The target, an HTH cro/C1-type domain-containing protein from Bacillales: MGKIKSNLHILMGEKKIRSINQLSKDTGISRPTLTRIYNDQSDRIEFETIYKLCNFFECSIGELFTIVEDDQE

The starting design, an 86-residue minibinder: MSLEEAFERLLNASEETFDRALMELAEAASEESDSERYKLALFIIVAANQAYENKNISSPEERLKRAVRVARRYYREYKREMRRAS

Modelled complex:
């Protein structure tokens, strides 16, 4: 089974958002929460956080996260 | 709705209902107290949606088919794991 990694850096680039601080201001999500997602350090992400990010970036959850395989293919 | 009911809706989704079924599954997952059930649900949501949004495949119908196939595969493994635990 693969691992989930965030695409937050890609989405931020597409919207030209240069910092976690700016994203936090734009979304209302705390900087620590965004930093954990950005660095793939979250154990659990609340649905509200996922919902806010998907709405903000106008994307789906599958665009917000990606699957990265651990194993040789 | 229950996590299992949300999965069934996703597996039976159409092109028109797929996005809603995914969001309903995400909402059901967020209500799970069991960390392992939550992680599995999130993984399946991401994997299915990633398959659905594969820009190398122009046909929405084919993307849906792949997404459902991915979701069904992992859901079967989930159910098998649940049965061993009981």
């Amino acid at each position: 089974m693969g691992k989930i990694k965030s695409n937050l850096h890609i989405l931020m680039g597409e919207k030209k958002i240069r910092s976690i601080n700016q994203l936090s201001k734009d979304t209302g999500i705390s900087r620590p929460t965004l930093t954990r997602i950005y660095n793939d350090q979250s154990d659990r992400i609340e649905f509200e956080t996922i919902y806010k990010l998907c709405n903000f970036f106008e994307c789906s959850i599958g665009e917000l996260f990606t699957i990265v395989e651990d194993d040789q293919e | 709705m229950s996590l299992e009911e949300a999965f069934e809706r996703l597996l039976n989704a159409s092109e028109e209902t797929f996005d809603r079924a995914l969001m309903e599954l995400a909402e059901a997952a967020s209500e799970e107290s069991d960390s392992e059930r939550y992680k599995l649900a999130l993984f399946i949501i991401v994997a299915a949606n990633q398959a659905y949004e594969n820009k190398n495949i122009s046909s929405p119908e084919e993307r849906l088919k792949r997404a459902v196939r991915v979701a069904r595969r992992y859901y079967r493994e989930y159910k098998r794991e649940m049965r061993r635990a009981s």

The target's site offers hydrophobic side chains from helices (Phe47, Ile50, Tyr51, Cys54, Ile61) and strands (Ile4, Phe65, Ile67), alongside loop residues such as Arg44, Ser60, Gly62 and Glu69. All structures and binding outcomes here are computer predictions, and none is measured.

Each round makes replacements in the binder and is compared with the reference, the best design so far.

## Round 1: positions 27, 32 and 43

The starting design has no reliable placement on the target. What happens with aspartate in place of Glu27, methionine in place of Glu32 and histidine in place of Phe43?

Prediction: Essentially no change. The placement remains uncertain, and the starting design stays the reference.

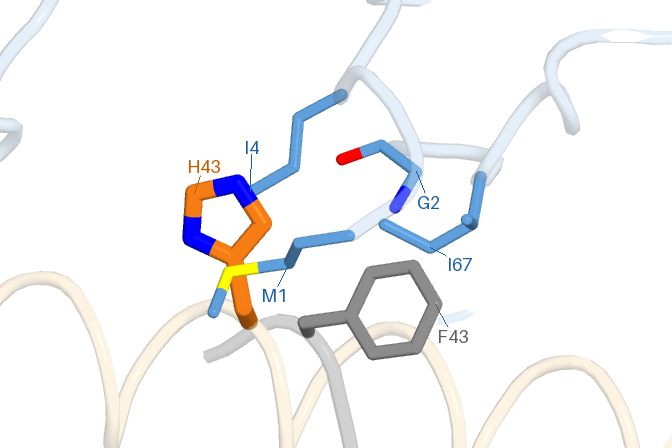
Histidine (orange) in place of Phe43 (gray), with target Met1, Gly2, Ile4 and Ile67 (blue). The close-ups each come from a single predicted structure, whose polar contacts are dashed; the discussion ignores those that don't recur across predictions.

## Round 2: positions 29, 38 and 49

What about arginine in place of Ala29, histidine in place of Tyr38 and tyrosine in place of Asn49?

Prediction: A loss. Neither design docks convincingly, so contacts cannot explain it.

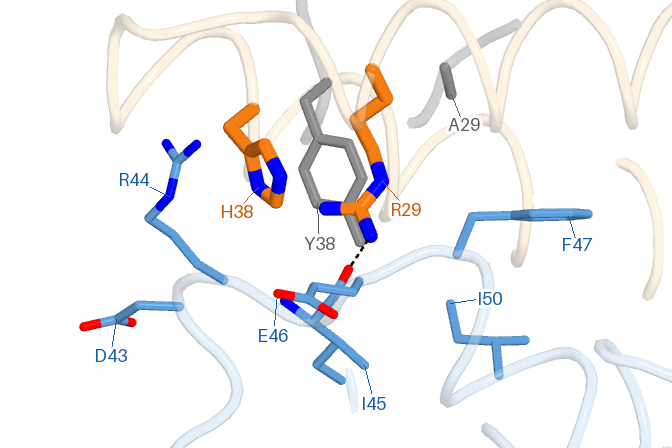
Histidine in place of Tyr38 and arginine in place of Ala29, with target Arg44, Ile45 and Phe47.

## Round 3: positions 22, 23 and 27

How does helix 2 respond to valine in place of Leu22, phenylalanine in place of Met23 and lysine in place of Glu27?

Prediction: A gain, and all three carry forward. A defined interface appears: Phe23 lies against target Phe47 and Tyr51, Lys27 meets target Phe47, and Val22 grazes target Ile61. Aromatic packing may anchor the helix, though no replacement is tested alone.

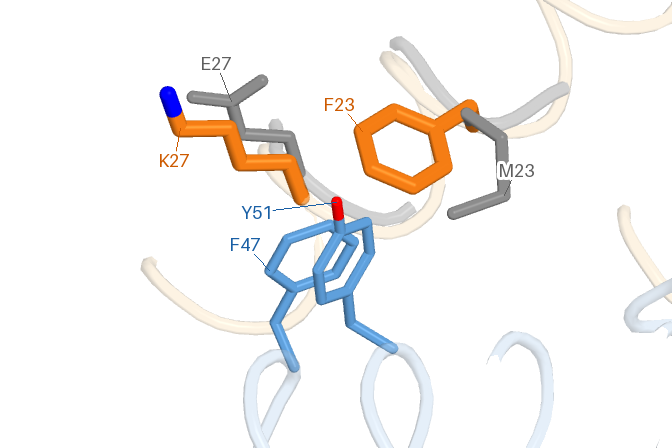
Phenylalanine in place of Met23 and lysine in place of Glu27, with target Phe47 and Tyr51.

## Round 4: positions 23, 45 and 50

Phe23 touches those two rings, binder Ile45 rests on target Ile61, and Gln50 hydrogen-bonds to target Thr66. What follows from tyrosine in place of Phe23, arginine in place of Ile45 and leucine in place of Gln50?

Prediction: A large loss, with no dependable placement. Burying arginine's charge against a hydrophobic surface is one plausible cause.

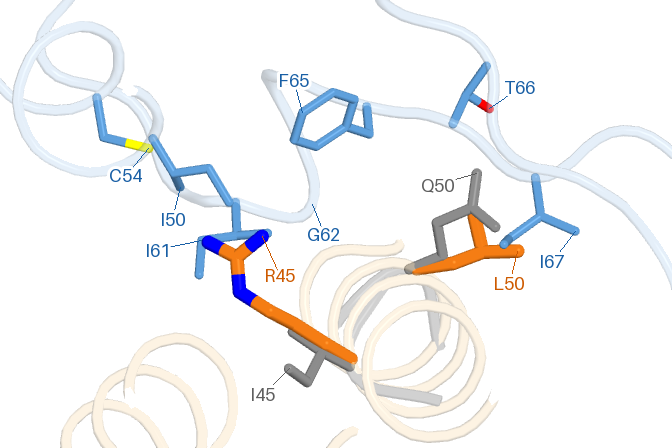
Leucine in place of Gln50 and arginine in place of Ile45, overlaid on the reference pose, with target Ile61 and Thr66.

## Round 5: positions 34, 46 and 50

Asp34 brushes target Arg44, Val46 nestles among target Ile4, Phe65, Thr66 and Ile67, and Gln50 bonds to that threonine. What of glutamine in place of Asp34, leucine in place of Val46 and aspartate in place of Gln50?

Prediction: The variant is predicted to bind far worse, and its docking becomes uncertain. Leucine may be too long for valine's niche.

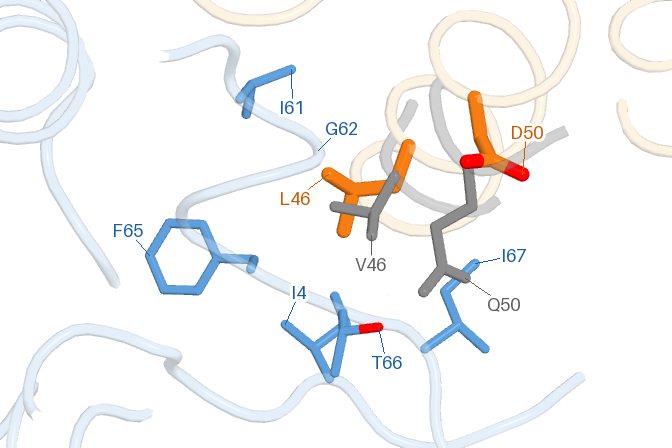
Leucine in place of Val46 and aspartate in place of Gln50, with target Ile4, Phe65, Thr66 and Ile67.

## Round 6: position 49

Asn49 hydrogen-bonds to target Ser60 and the backbone of target Gly62. What does serine in place of Asn49 do?

Prediction: This single replacement brings a predicted gain and is kept. Ser49 retains the backbone bond and packs against target Ile61, suggesting that a shorter side chain fits more closely. Glu53 trades its hydrogen bond to target Ser60 for packing.

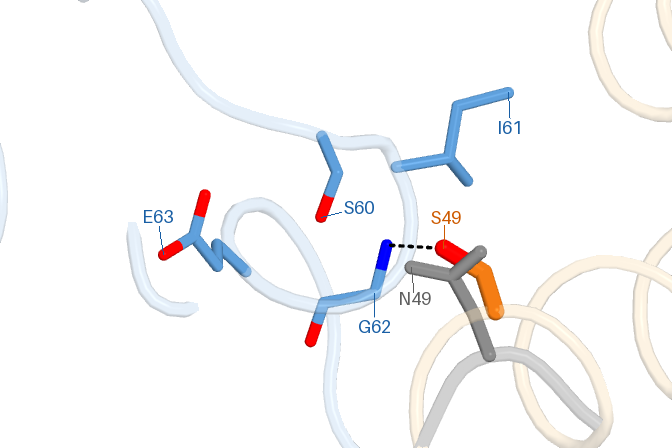
Serine in place of Asn49, with target Ser60, Ile61 and Gly62.

## Round 7: positions 22 and 30

Val22 now rests on target Ile61, and Ser30 on target Phe47. How do serine in place of Val22 and threonine in place of Ser30 fare?

Prediction: About level, so neither is kept. Ser22 only skims target Ile61, while Thr30 adds a backbone hydrogen bond with target Arg44. The effects may cancel.

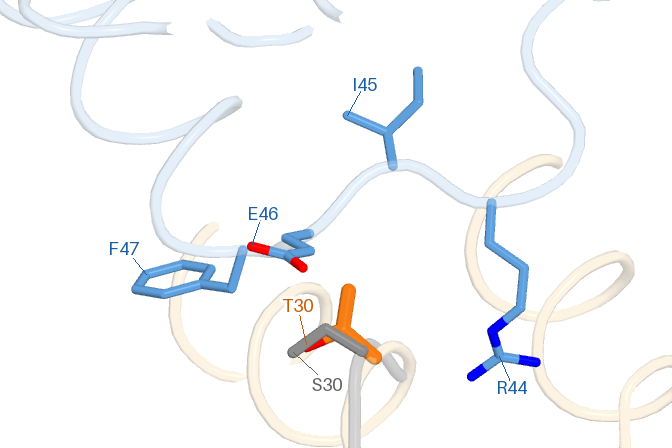
Threonine in place of Ser30, with target Arg44 and Phe47.

## Round 8: positions 23 and 31

Phe23 covers target Phe47, Tyr51, Cys54 and Ile61, while Glu31 has no lasting contact. What comes of asparagine in place of Phe23 and arginine in place of Glu31?

Prediction: The pair is predicted to bind worse. Asn23 makes only a hydrogen bond to target Tyr51, probably a poor exchange for a buried ring, even though other residues pick up contact with target Phe47.

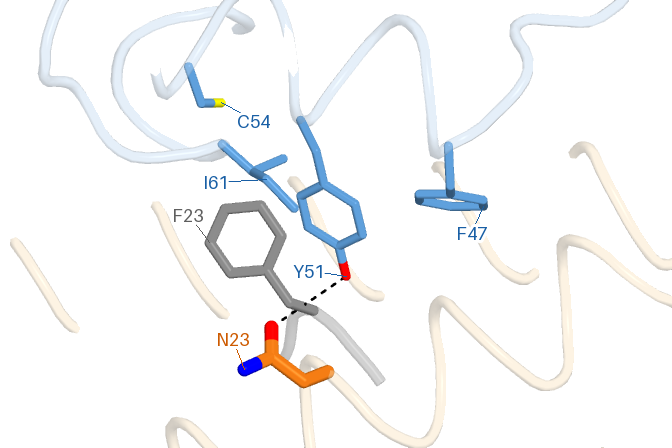
Asparagine in place of Phe23, with target Phe47, Tyr51, Cys54 and Ile61.

## Round 9: positions 22, 27 and 49

Val22 and Ser49 touch target Ile61, and Lys27 touches target Phe47. What if the original residues return, with leucine in place of Val22, glutamate in place of Lys27 and asparagine in place of Ser49?

Prediction: A loss. Glu27 still meets target Phe47, but packing on target Ile61 thins at both other positions. Given round 6, asparagine probably contributes.

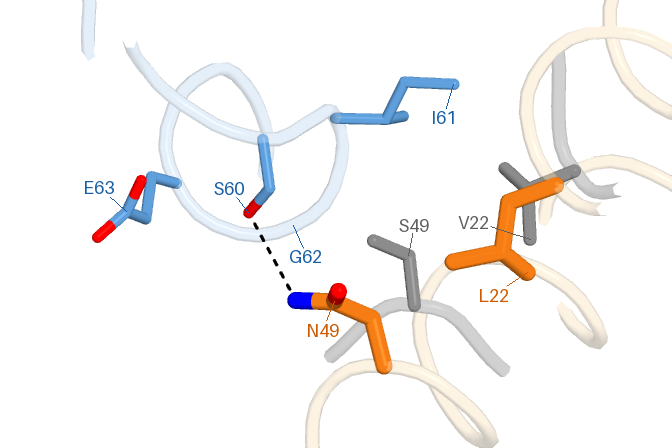
Asparagine in place of Ser49 and leucine in place of Val22, with target Ser60, Ile61 and Gly62.

## Round 10: positions 40, 43 and 47

Leu40 lacks a steady partner, Phe43 lies across target Met1, Gly2, Ile4 and Ile67, and Ala47 just reaches target Ile67. What about arginine in place of both Leu40 and Ala47, with tyrosine in place of Phe43?

Prediction: This design is predicted to bind better and becomes the reference. Arg40 meets target Met1, Tyr43 keeps most of the ring's contacts, and Arg47 lies along target Ile67 and forms a salt bridge with target Glu69. Arginine's reach and charge seem to suit this edge.

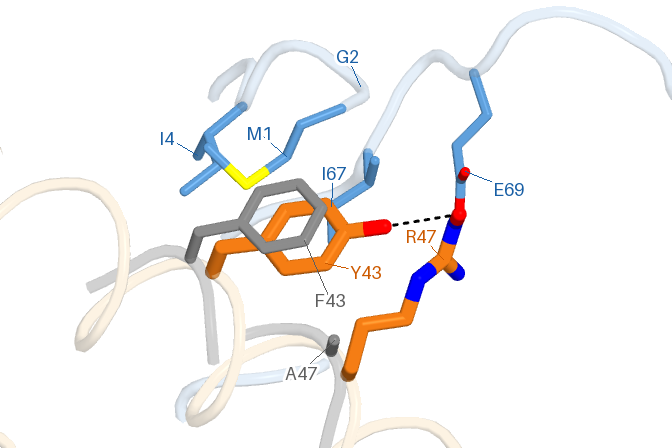
Tyrosine in place of Phe43 and arginine in place of Ala47, with target Met1, Ile67 and Glu69.

## Round 11: positions 50, 54 and 74

Gln50 now leans on target Gly62, while Asn54 and Tyr74 make no stable contact. What results from glycine in place of Gln50, aspartate in place of Asn54 and leucine in place of Tyr74?

Prediction: A gain, and all three stay, although they hardly touch the target. Val46 gains packing on target Ile4, Ser49 on target Ile61, and Glu53 hydrogen-bonds to target Ser60, while Arg47 loses its salt bridge. Removing bulk at position 50 may let helix 3 settle closer.

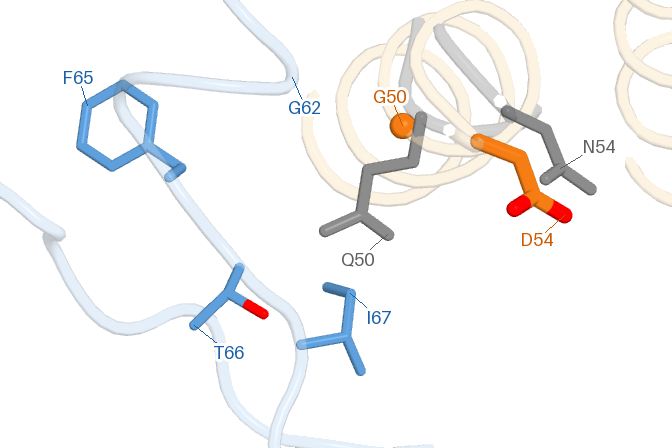
Glycine in place of Gln50 and aspartate in place of Asn54, with target Gly62 and Thr66.

## Round 12: position 65

Binder Lys65, on helix 4, has no regular target partner. Does arginine in place of Lys65 matter?

Prediction: No appreciable change, and the reference stands. Arginine keeps the charge and likewise stays off the interface.

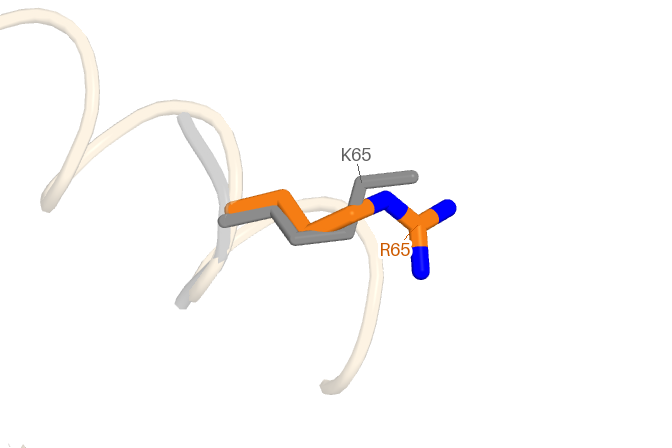
Arginine in place of Lys65, with no target residue near enough to draw.

## Round 13: positions 49, 53 and 64

Ser49 engages target Ile61 and Gly62, Glu53 meets target Ser60 and the like-charged Glu63, and Leu64 has no steady contact. What about valine in place of Ser49, threonine in place of Glu53 and histidine in place of Leu64?

Prediction: A large predicted loss leaves the placement unresolved. Valine lacks serine's hydrogen-bonding hydroxyl, and threonine may be too short to reach target Ser60.

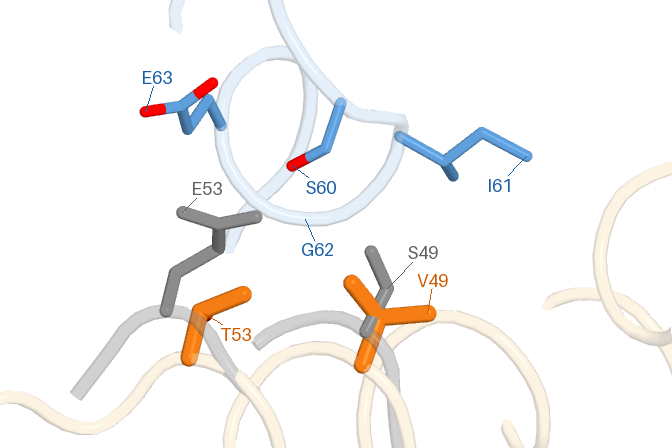
Valine in place of Ser49 and threonine in place of Glu53, with target Ser60 through Glu63.

## Round 14: positions 26 and 38

Ala26 sits against target Phe47. Tyr38 rests on target Arg44 and hydrogen-bonds to the backbone of target Ile45. How do isoleucine in place of Ala26 and methionine in place of Tyr38 fare?

Prediction: The design is predicted to bind far worse, with no trustworthy docking. Isoleucine may crowd the interface, and methionine cannot supply tyrosine's hydroxyl.

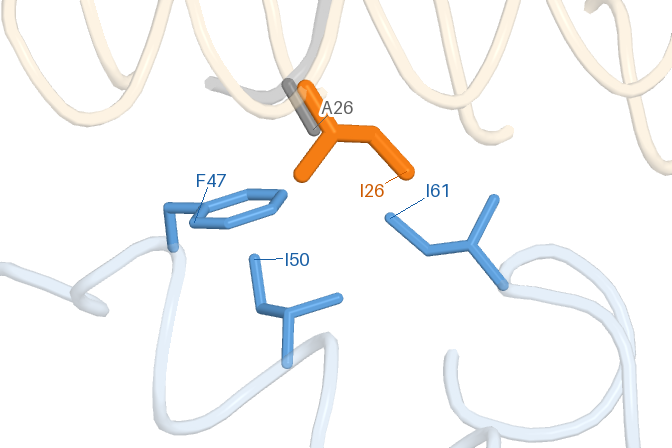
Isoleucine in place of Ala26, with target Phe47, Ile50 and Ile61.

## Round 15: positions 19 and 42

Asp19 has no consistent contact, and Leu42 presses on target Ile4. What happens with glutamate in place of Asp19 and methionine in place of Leu42?

Prediction: Both join the reference on a predicted gain. Glu19 merely brushes target Ser60, and Met42 grazes target Ile4 and Ile50. The benefit may be indirect, since target Glu69 gains a hydrogen bond from Tyr43 and recovers its salt bridge with Arg47.

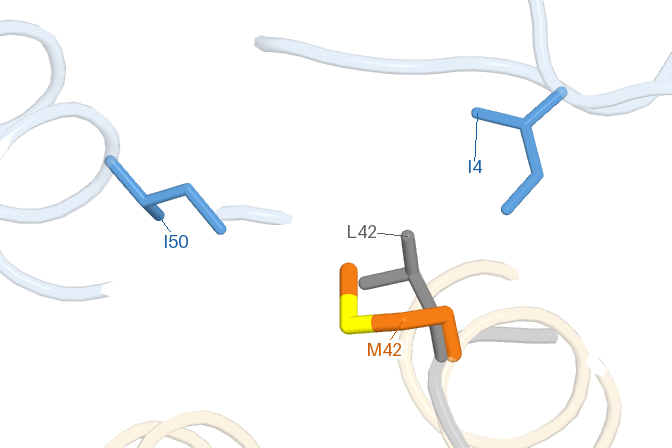
Methionine in place of Leu42, with target Ile4 and Ile50.

## Round 16: positions 19, 26 and 45

Glu19 skims target Ser60, Ala26 touches target Phe47, and binder Ile45 touches target Ile61. What of glutamine in place of Glu19, phenylalanine in place of Ala26 and valine in place of Ile45?

Prediction: A large loss. Phe26 reaches target Glu46, Phe47, Ile50 and Ile61, and Val45 keeps its partner, but Ser30 comes off target Phe47. The ring may wedge the surfaces apart despite its wider contact.

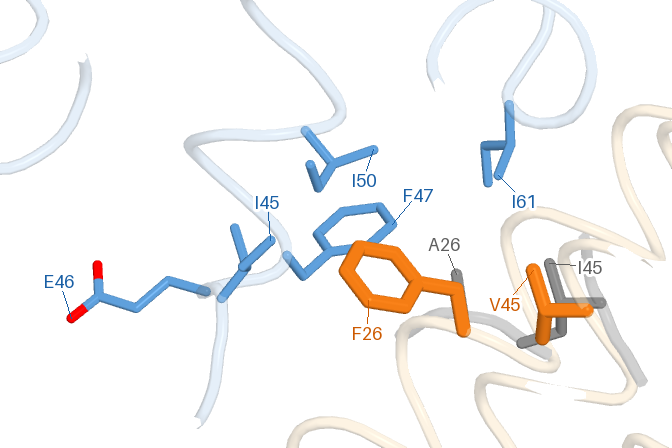
Phenylalanine in place of Ala26 and valine in place of binder Ile45, with target Phe47, Ile50 and Ile61.

## Round 17: positions 15, 35 and 65

Ser35 lightly touches target Arg44, while Glu15 and Lys65 lack steady partners. What follows from leucine in place of Glu15, aspartate in place of Ser35 and arginine in place of Lys65?

Prediction: Little difference, and none is kept. Asp35 forms a salt bridge with target Arg44, but the cost of shedding water may offset it.

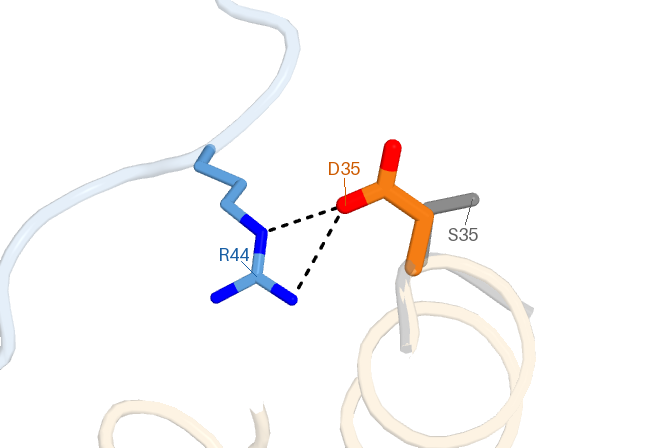
Aspartate in place of Ser35, with target Arg44.

## Round 18: positions 38, 40 and 43

Tyr38 hydrogen-bonds to target Ile45 and Tyr43 to target Glu69, while Arg40 and Tyr43 both touch target Met1. What about leucine in place of both Tyr38 and Tyr43, with asparagine in place of Arg40?

Prediction: This variant is predicted to bind far worse and has no clear placement. Losing both rings and their hydroxyls is a likely cause.

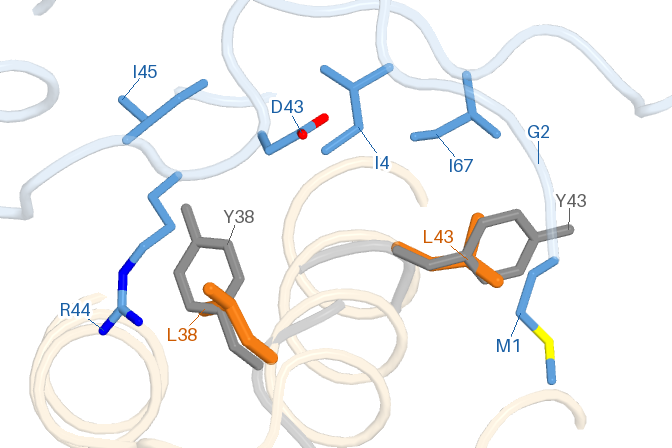
Leucine in place of Tyr43 and Tyr38, with target Met1, Arg44, Ile45 and Ile67.

## Round 19: positions 26, 27 and 46

Ala26 and Lys27 contact target Phe47, and Val46 sits against the target's strands. What comes of aspartate in place of Ala26, leucine in place of Lys27 and tryptophan in place of Val46?

Prediction: A large loss, without a credible docking. Aspartate would put charge against a hydrophobic patch, and tryptophan probably overfills valine's space.

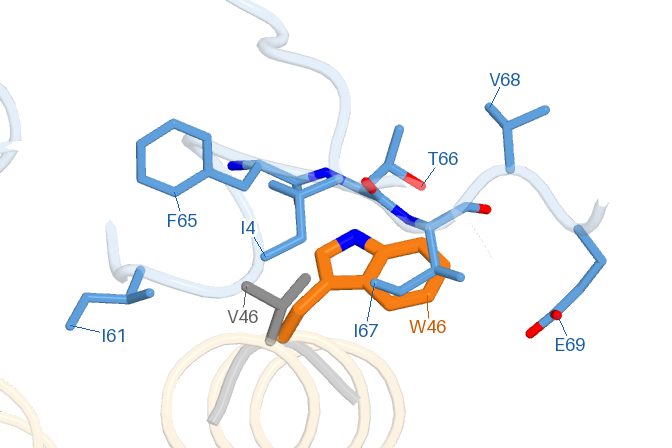
Tryptophan in place of Val46, overlaid on the reference pose, with target Ile4, Phe65, Thr66 and Ile67.

## What this target wants

The best design comes from round 15 and is predicted to bind far better than the start: MSLEEAFERLLNASEETFERAVFELAKAASEESDSERYKRAMYIIVRASGAYEDKNISSPEERLKRAVRVARRLYREYKREMRRAS

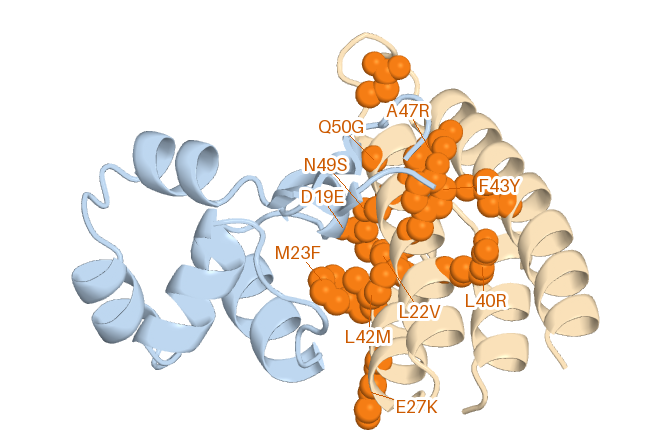
The final complex, with the target pale blue, the binder pale orange and side chains that differ from the start as orange spheres.

On binder helix 2, the predictions favor phenylalanine at 23 to cover target Phe47, Tyr51, Cys54 and Ile61, with a small alanine at 26. Val22, Lys27 and Ser30 complete that face.

On helix 3, they favor hydrophobic isoleucine at 45 against target Ile61, compact valine at 46 against the strands, and serine at 49 to bond with the backbone of target Gly62. Around these, tyrosines at 38 and 43 combine packing with hydrogen bonds, arginine at 47 pairs with target Glu69, and glutamate at 53 bonds to target Ser60. Only serine's benefit is isolated, so the other preferences are inferred from grouped replacements.

The predictions argue against larger residues at 26 or 46, charge at 26 or 45, a small polar residue at 23, and giving up the rings at 38 and 43. An extra peripheral salt bridge need not improve predicted binding, and a close hydrophobic fit appears to matter more.